Biochemist: The target is a MaoC-like domain-containing protein from a Rhodospirillaceae bacterium: MTNVVNDQAPFSDVIHFEDFALGDHFRYGAYEMKRDEMIAFAEQFDPEPFHLDADAAKAMGWDDLIASGPHVCSAWRRMSKDAFTAADAFVSPGWDAIRWRMPVLVGHILTVTSEVIEARPLKSRPNLGYVEFNNVIRNQHDDITTTMVTKWMIHRRSGD

The starting binder is a nanobody: EVQLVESGGGVVQPGGSLRLSCAASGFTLRNKNVYWYRQAAGIERELIASITSNGIISYVDSVKGRFTISRDNSENTMYLQMNSLRAEDTGLYYCTAQPPLYRRRDPGEPPGYWGQGTLVTVSS

Here is the predicted structure of the unmutated complex.
């Protein structure tokens, strides 16, 4: 295990566009995948047998119930909202390139790393900047379960 | 000087208990996300328990109901109470602490505070 000194402090004030630079990496979250929440999500949005019934998932070769793909994306959103709660955000124009690379099962813990892959002012909205992230969602074994690109419009500091 | 030190490991029989400590100096632990990992011989380390700065606690199924994260407000220390220990709990236990959101400079490895680990051996 390599000991690493944190040479970046967390954001201490309102987060604005200027707080992001191309190549910045962030690590955040922990989200436990709970059986009752997985079933409730699937009942409402994704009622496949292998998301509702552990025996159906086992019949397909998994050790237990597997999470809906969109539920994993929603878990990412919850972790990112909690981590960036101080951000002066406007809206997200979308998510791209979602890949479900590995099943997420009941009892897994998810964490996130994000890299800024684009950061630019918006010419059409001069009080806003655009930030794009490559996000990697890992389970408790550090296995990559999901990757996705997310987009964010966030207020610039100089637009007081 | 910034340090994070695990302690409390040892040899215990199956069914026994240990309390691991994760003591911070040079920074305040209570406003960090705290993660416990374990690493058995020949296996990659596994995140087993965590508490976020806003108090959300998570456990993997293999430890749920047996392990409990807690905090001593006066000692700048987090604990992992391990009850009903099993042979498969044997391993090196690491505590790490990170701000709720932190930026890292180097690609690949996230920065954070890590200890050297404390060894837990469950055997008769």
């Amino acid at each position: 295990m390599t000991n690493v000194v944190n040479d970046q402090a967390p954001f201490s004030d309102v987060i604005h566009f200027e707080d992001f630079a191309l190549g910045d990496h962030f690590r955040y979250g922990a989200y436990e995948m709970k059986r009752d929440e997985m079933i409730a999500f699937a009942e409402q949005f994704d009622p496949e047998p292998f998301h509702l019934d552990a025996d159906a998932a086992k019949a397909m070769g998994w050790d237990d119930l597997i999470a809906s793909g969109p539920h994993v994306c929603s878990a990412w959103r919850r972790m990112s909202k909690d981590a960036f709660t101080a951000a002066d955000a406007f809206v997200s124009p979308g998510w791209d390139a979602i890949r479900w690379r590995m099943p997420v099962l009941v009892g897994h813990i998810l964490t996130v790393t994000s890299e800024v892959i684009e950061a630019r002012p918006l010419k059409s909205r001069p009080n806003l900047g655009y930030v794009e992230f490559n996000n990697v969602i890992r389970n408790q074994h550090d296995d990559i379960t999901t990757t996705m690109v997310t987009k964010w419009m966030i207020h610039r500091r100089s637009g007081d | 000087e910034v340090q994070l030190v695990e302690s409390g490991g040892g040899v215990v029989q199956p069914g026994g208990s240990l309390r691991l400590s994760c003591a911070a100096s040079g920074f305040t632990l209570r406003n960090k996300n705290v993660y416990w990992y374990r690493q058995a011989a020949g296996i990659e380390r596994e995140l087993i328990a965590s508490i976020t700065s806003n108090g959300i606690i998570s456990y993997v199924d293999s430890v749920k109901g047996r392990f409990t994260i807690s905090r001593d407000n006066s000692e700048n220390t987090m604990y992992l109470q391990m009850n009903s220990l099993r042979a498969e709990d044997t391993g090196l236990y690491y505590c790490t602490a990170q701000p709720p959101l932190y930026r890292r400079r180097d690609p690949g490895e996230p920065p954070g505070y890590w200890g050297q680990g404390t060894l837990v051996t469950v055997s008769s």

With each chain numbered sequentially, rather than by an antibody scheme, where do they meet?

Structural biologist: The structures and all judgments about binding here are computed, not measured. The nanobody's CDR3 lies along the target strand spanning D24 to Y28, near target F11 and F84. Its CDR2 and framework reach target E32, I109, Q140 and H141. Each mutant is compared with the parent, meaning the best design so far.

Biochemist: What happens with P99K and L101I together in CDR3?

Structural biologist: The pair is predicted to be severely damaging. Binder P99 has no consistent target contact, but L101 nestles among target F11, F26, Y28, A83 and F84. The mutant cannot be placed reliably. Isoleucine branches closer to the backbone and may fit that hydrophobic patch poorly, or losing proline may loosen the loop; the effects cannot be separated.

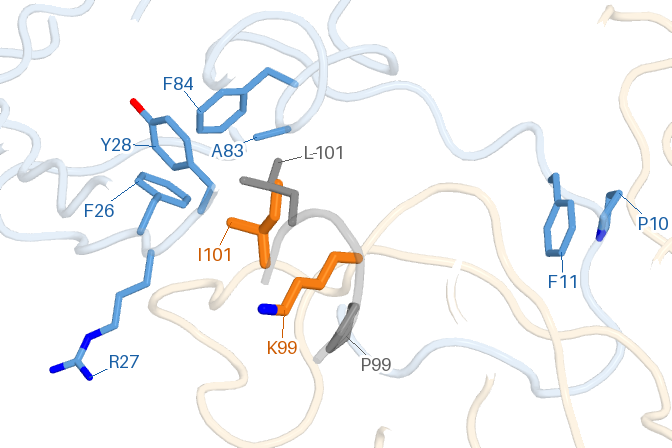
Binder mutations L101I and P99K, with old side chains gray, new ones orange, and target residues including F11, F26, Y28 and F84 blue. Each close-up shows one of several predicted models, with close polar atoms joined by dashes; a bond that most other predictions lack is treated as absent in the text.

Biochemist: And Y59K in CDR2 with R103N in CDR3?

Structural biologist: These are predicted to destabilize the complex greatly. Binder Y59 hydrogen-bonds to target E32 through its backbone, as lysine could too. Binder R103 rests against target F11, D24 and F26, hydrogen-bonds to the D19 backbone and forms a salt bridge with D24. Short, neutral asparagine seems the likelier problem, though neither mutation is isolated and the mutant's pose is uncertain.

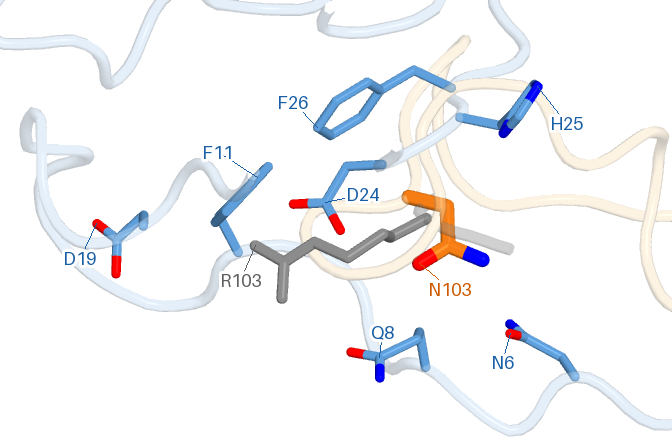
R103N overlaid on the parent's pose, with target F11, D19, D24 and F26.

Biochemist: What about Y102V, also in CDR3?

Structural biologist: It is predicted to be damaging. Binder Y102 leans against target R27, and their backbones share a hydrogen bond. Valine could make that bond, yet no dependable pose emerges, suggesting that the tyrosine side chain contributes too.

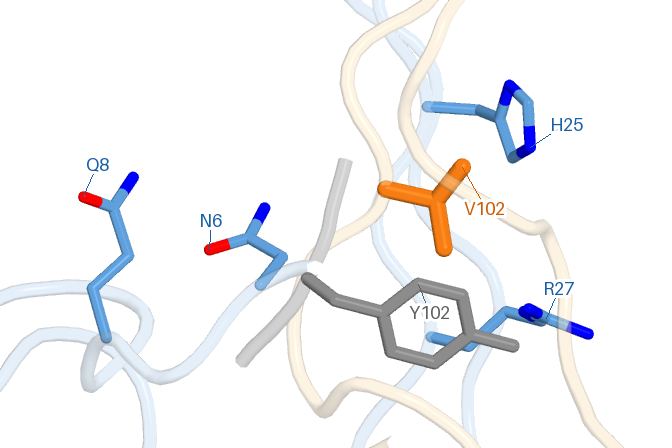
Y102V with target N6, Q8, H25 and R27.

Biochemist: How does N33L in CDR1 fare?

Structural biologist: The prediction is strong destabilization, with no settled binding mode. Binder N33 only grazes target G29, so its contacts do not explain the size of the loss.

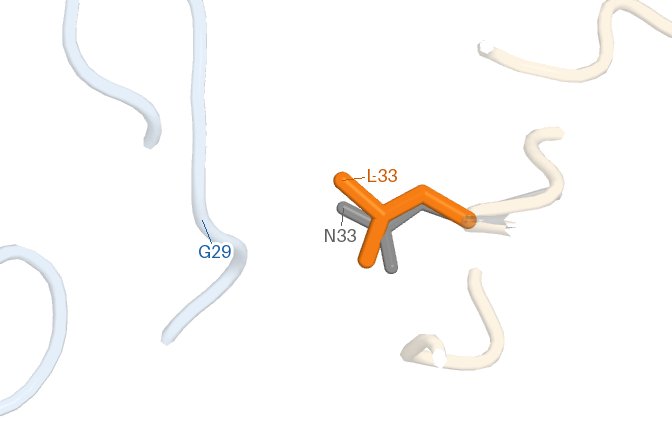
N33L superimposed on the parent's pose, beside target G29.

Biochemist: Back in CDR3, what does Y102L do?

Structural biologist: It is predicted to be very damaging. The parent's backbone pairing with target R27 gives way to an uncertain placement. Since neither valine nor leucine substitutes, I infer that hydrophobicity is insufficient and that tyrosine's flat ring or hydroxyl matters.

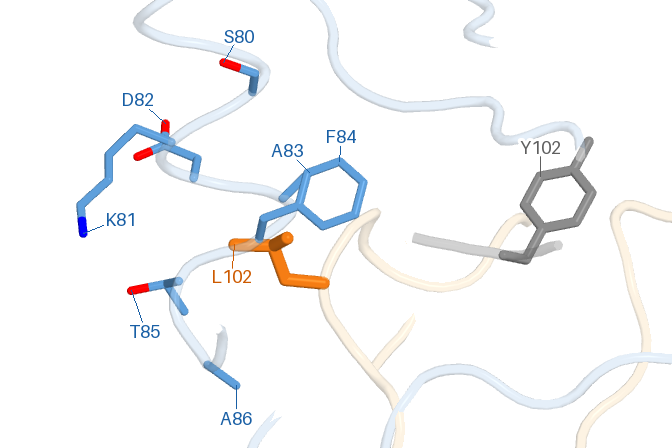
Y102L overlaid on the parent's pose, with target S80 through A86.

Biochemist: And T52I in CDR2?

Structural biologist: This mutation is predicted to be advantageous, and the mutant becomes the parent. Threonine just brushes target A30, whereas isoleucine sits against it. Trading a hydroxyl for more hydrocarbon plausibly suits that small nonpolar residue. Elsewhere, binder N54 gains a hydrogen bond to target D82 and binder P111 meets target R27, so some benefit may be indirect.

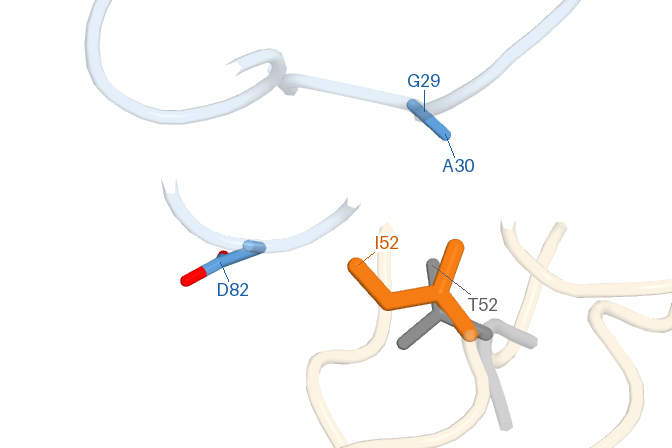
T52I with target G29, A30 and D82.

Biochemist: On that parent, what comes of Q98E with Y102L in CDR3?

Structural biologist: Together they are predicted to destabilize the complex severely. In this parent, binder Q98 hydrogen-bonds to target R27, while Y102 pairs with the R27 backbone and also contacts and hydrogen-bonds to target N6. Glutamate could in principle attract the arginine, but no reliable arrangement appears. Y102L alone is very damaging in the earlier prediction, so this says little about Q98E.

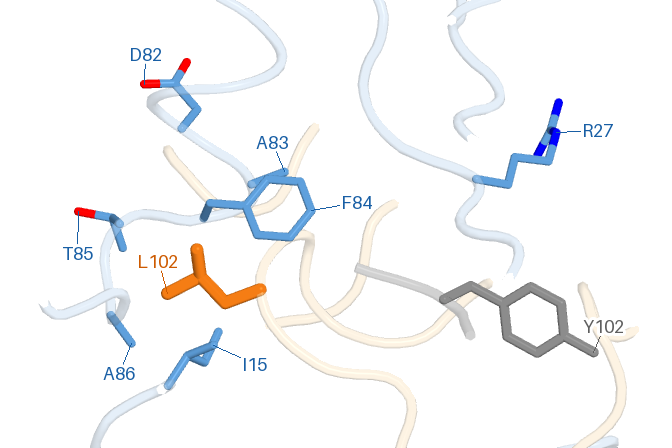
Y102L laid over the parent's pose, with target I15, R27 and D82 through A86.

Biochemist: What about N54H in CDR2?

Structural biologist: Histidine there is predicted to be highly damaging. Binder N54 hydrogen-bonds to D82 on a target helix, and the mutant has no trustworthy pose. Histidine can donate a hydrogen bond too, but its bulkier ring may not offer the same geometry.

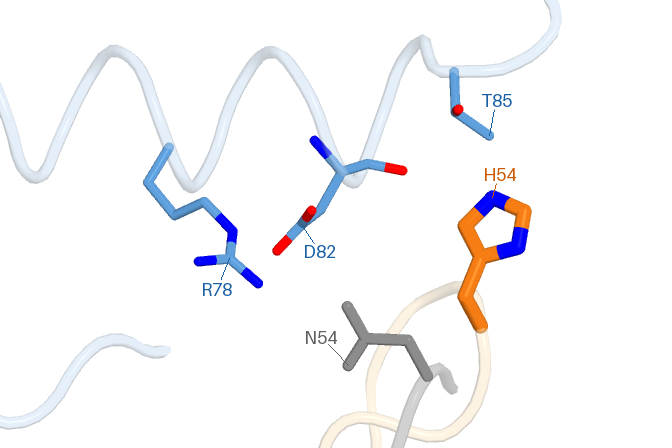
N54H with target R78, D82 and T85.

Biochemist: How does R103I in CDR3 compare?

Structural biologist: It is predicted to destabilize the complex sharply, leaving the new contacts unresolved. Arginine lies against target F11 and F26 while its charged tip engages target D24 and the D19 backbone. Isoleucine offers hydrocarbon without the reach or the charge, both of which asparagine also lacks.

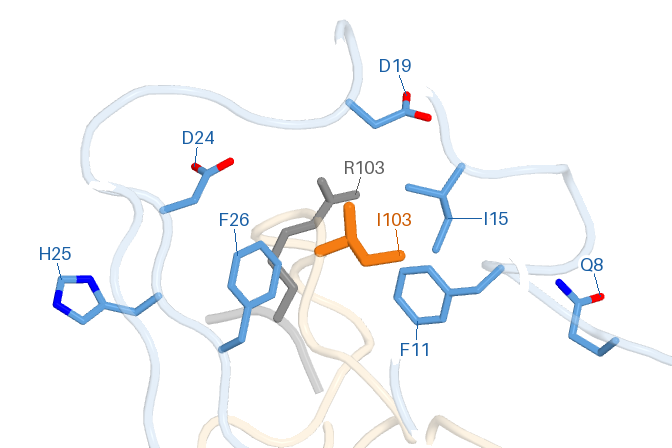
R103I with target F11, D19, D24 and F26.

Biochemist: And Q98P, near the start of CDR3?

Structural biologist: Proline is predicted to be badly damaging, and the binder's placement becomes unclear. It removes the amide that can hydrogen-bond to target R27. It also restricts the backbone just before binder P99 and P100, which might distort the loop.

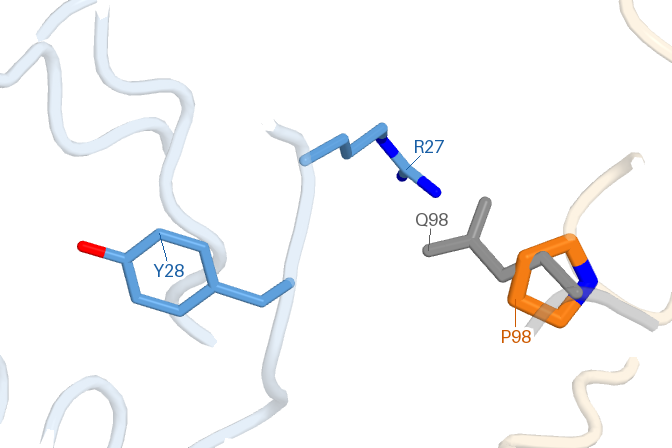
Q98P superimposed on the parent's pose, with target R27 and Y28.

Biochemist: What if N54G in CDR2 accompanies L101N in CDR3?

Structural biologist: A large destabilization is predicted, without a convincing pose. Glycine has no side chain to offer target D82, and asparagine puts a polar amide where leucine meets target F11, F26, Y28 and F84. Either mutation could account for the result.

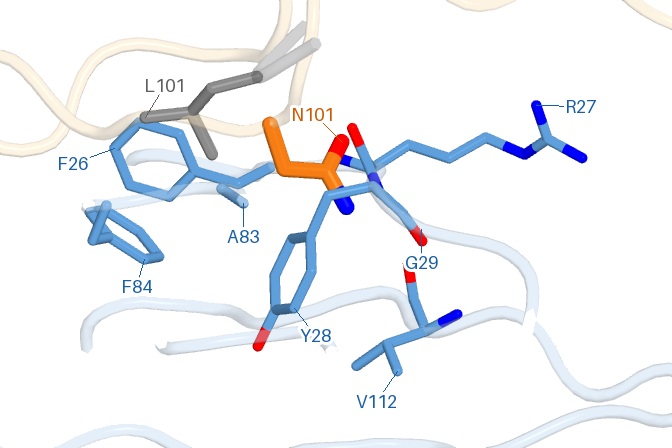
L101N overlaid on the parent's pose, with target F26, Y28, A83 and F84.

Biochemist: What does Y113L do at the far end of CDR3?

Structural biologist: It is predicted to be damaging. Tyrosine rests on V5 near the target's N-terminus, whereas leucine finds no lasting partner, perhaps because it is shorter. Binder D61 gains contact with target G107 and moves away from the like-charged target D64, but that apparently does not compensate.

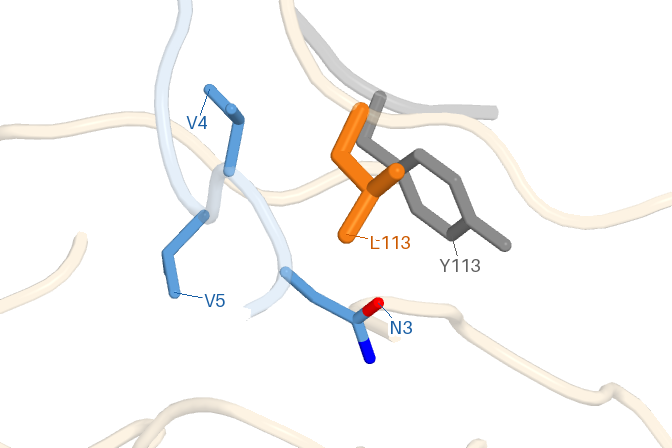
Y113L with target N3, V4 and V5.

Biochemist: How about I56R and I57L, neighbours in CDR2?

Structural biologist: They are predicted to stabilize the complex, and both join T52I in the parent. Binder I56 hardly reaches target R78 and D82. Arginine forms a salt bridge with D82 and hydrogen-bonds to the target A30 backbone, despite approaching the positive R78. Binder position 57 only skims target E32 before and after. The pose shifts, bringing binder D61 against target G107 and binder Q98 against target R27, while binder R103 loses contact with target F11. The contacts point to R56, but no mutant separates it from L57.

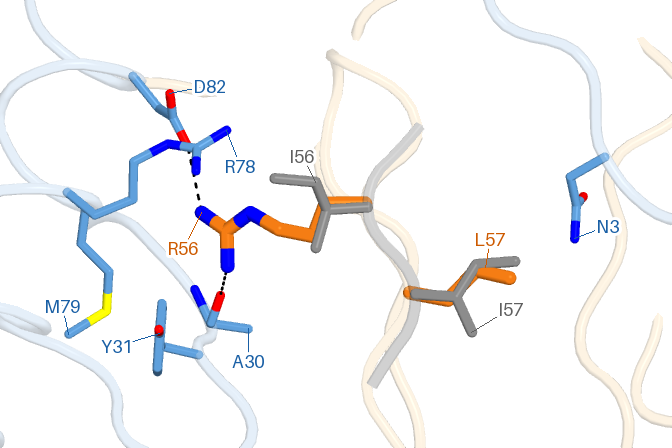
I56R and I57L with target A30, Y31, R78 and D82.

Biochemist: And S58I, next along CDR2?

Structural biologist: That is predicted to be severely damaging. Binder S58 hydrogen-bonds to the target E32 backbone and fits closely against E32 and I109. Isoleucine lacks the hydroxyl and may crowd this spot, although the mutant's pose is too uncertain to show it.

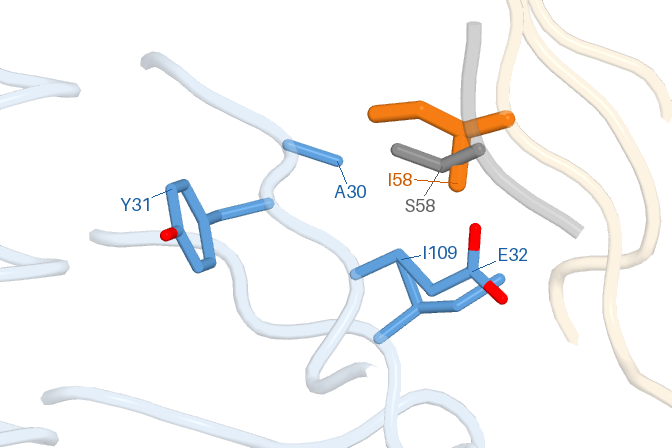
S58I with target A30, Y31, E32 and I109.

Biochemist: What happens with R104L in CDR3?

Structural biologist: Leucine is predicted to be advantageous and is kept. Arginine's only contact is a backbone pairing with target H25. Leucine retains it and also lies across target H25, F26 and R27, probably providing a better nonpolar cover for that strand. As the pose shifts, binder I52 meets target D82. Binder Q98 and Y102 lose their packing against target R27, and binder R105 loses a salt bridge to target D24.

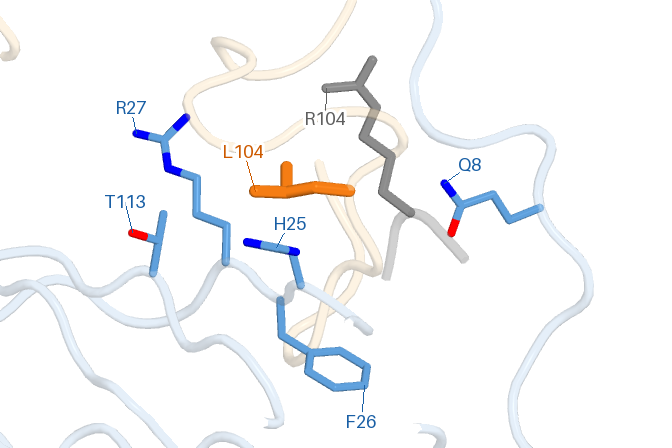
R104L with target H25, F26, R27 and T113.

Biochemist: Which design comes out best overall?

Structural biologist: The one carrying T52I, I56R, I57L and R104L. Its interface is modelled with confidence, and together the mutations are predicted to stabilize the complex greatly relative to the start. Its sequence is: EVQLVESGGGVVQPGGSLRLSCAASGFTLRNKNVYWYRQAAGIERELIASIISNGRLSYVDSVKGRFTISRDNSENTMYLQMNSLRAEDTGLYYCTAQPPLYRLRDPGEPPGYWGQGTLVTVSS

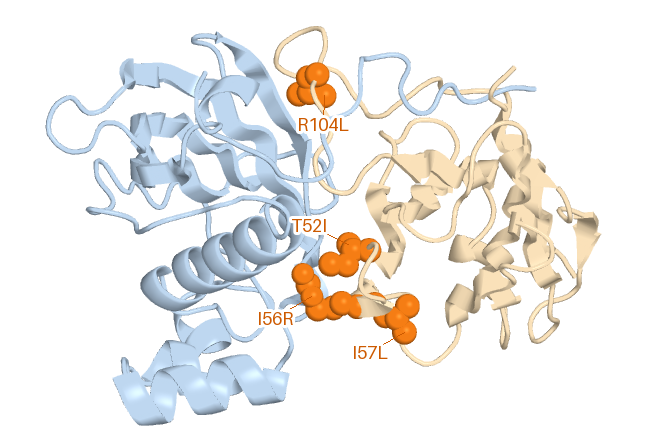
The whole final complex, with the target pale blue, the binder pale orange and side chains that differ from the start as orange spheres.

Biochemist: So what does this target want from a binder?

Structural biologist: The predictions favor a CDR3 whose backbone pairs with target H25 and R27. It carries leucine at 101 for the aromatic patch, tyrosine at 102, arginine at 103 for target D19 and D24, and leucine at 104 over the strand. Binder Q98 bonds to target R27, and Y113 meets the target's N-terminal segment.

In CDR2, they favor nonpolar isoleucine at 52, asparagine at 54 and probably arginine at 56 around target D82, with a small serine at 58 beside target E32. Framework residues E46, L47, V60 and K64 also make contacts, though no mutant tests them.

They disfavor aliphatic replacements at binder positions 33, 58, 102, 103 and 113, histidine at 54 and proline at 98. Changing L101 looks risky too, but that evidence comes only from double mutants. Hydrophobic substitutions appear to help where the old side chain does little at the interface, as at 52 and 104, although N33L shows that sparse contact is no guarantee.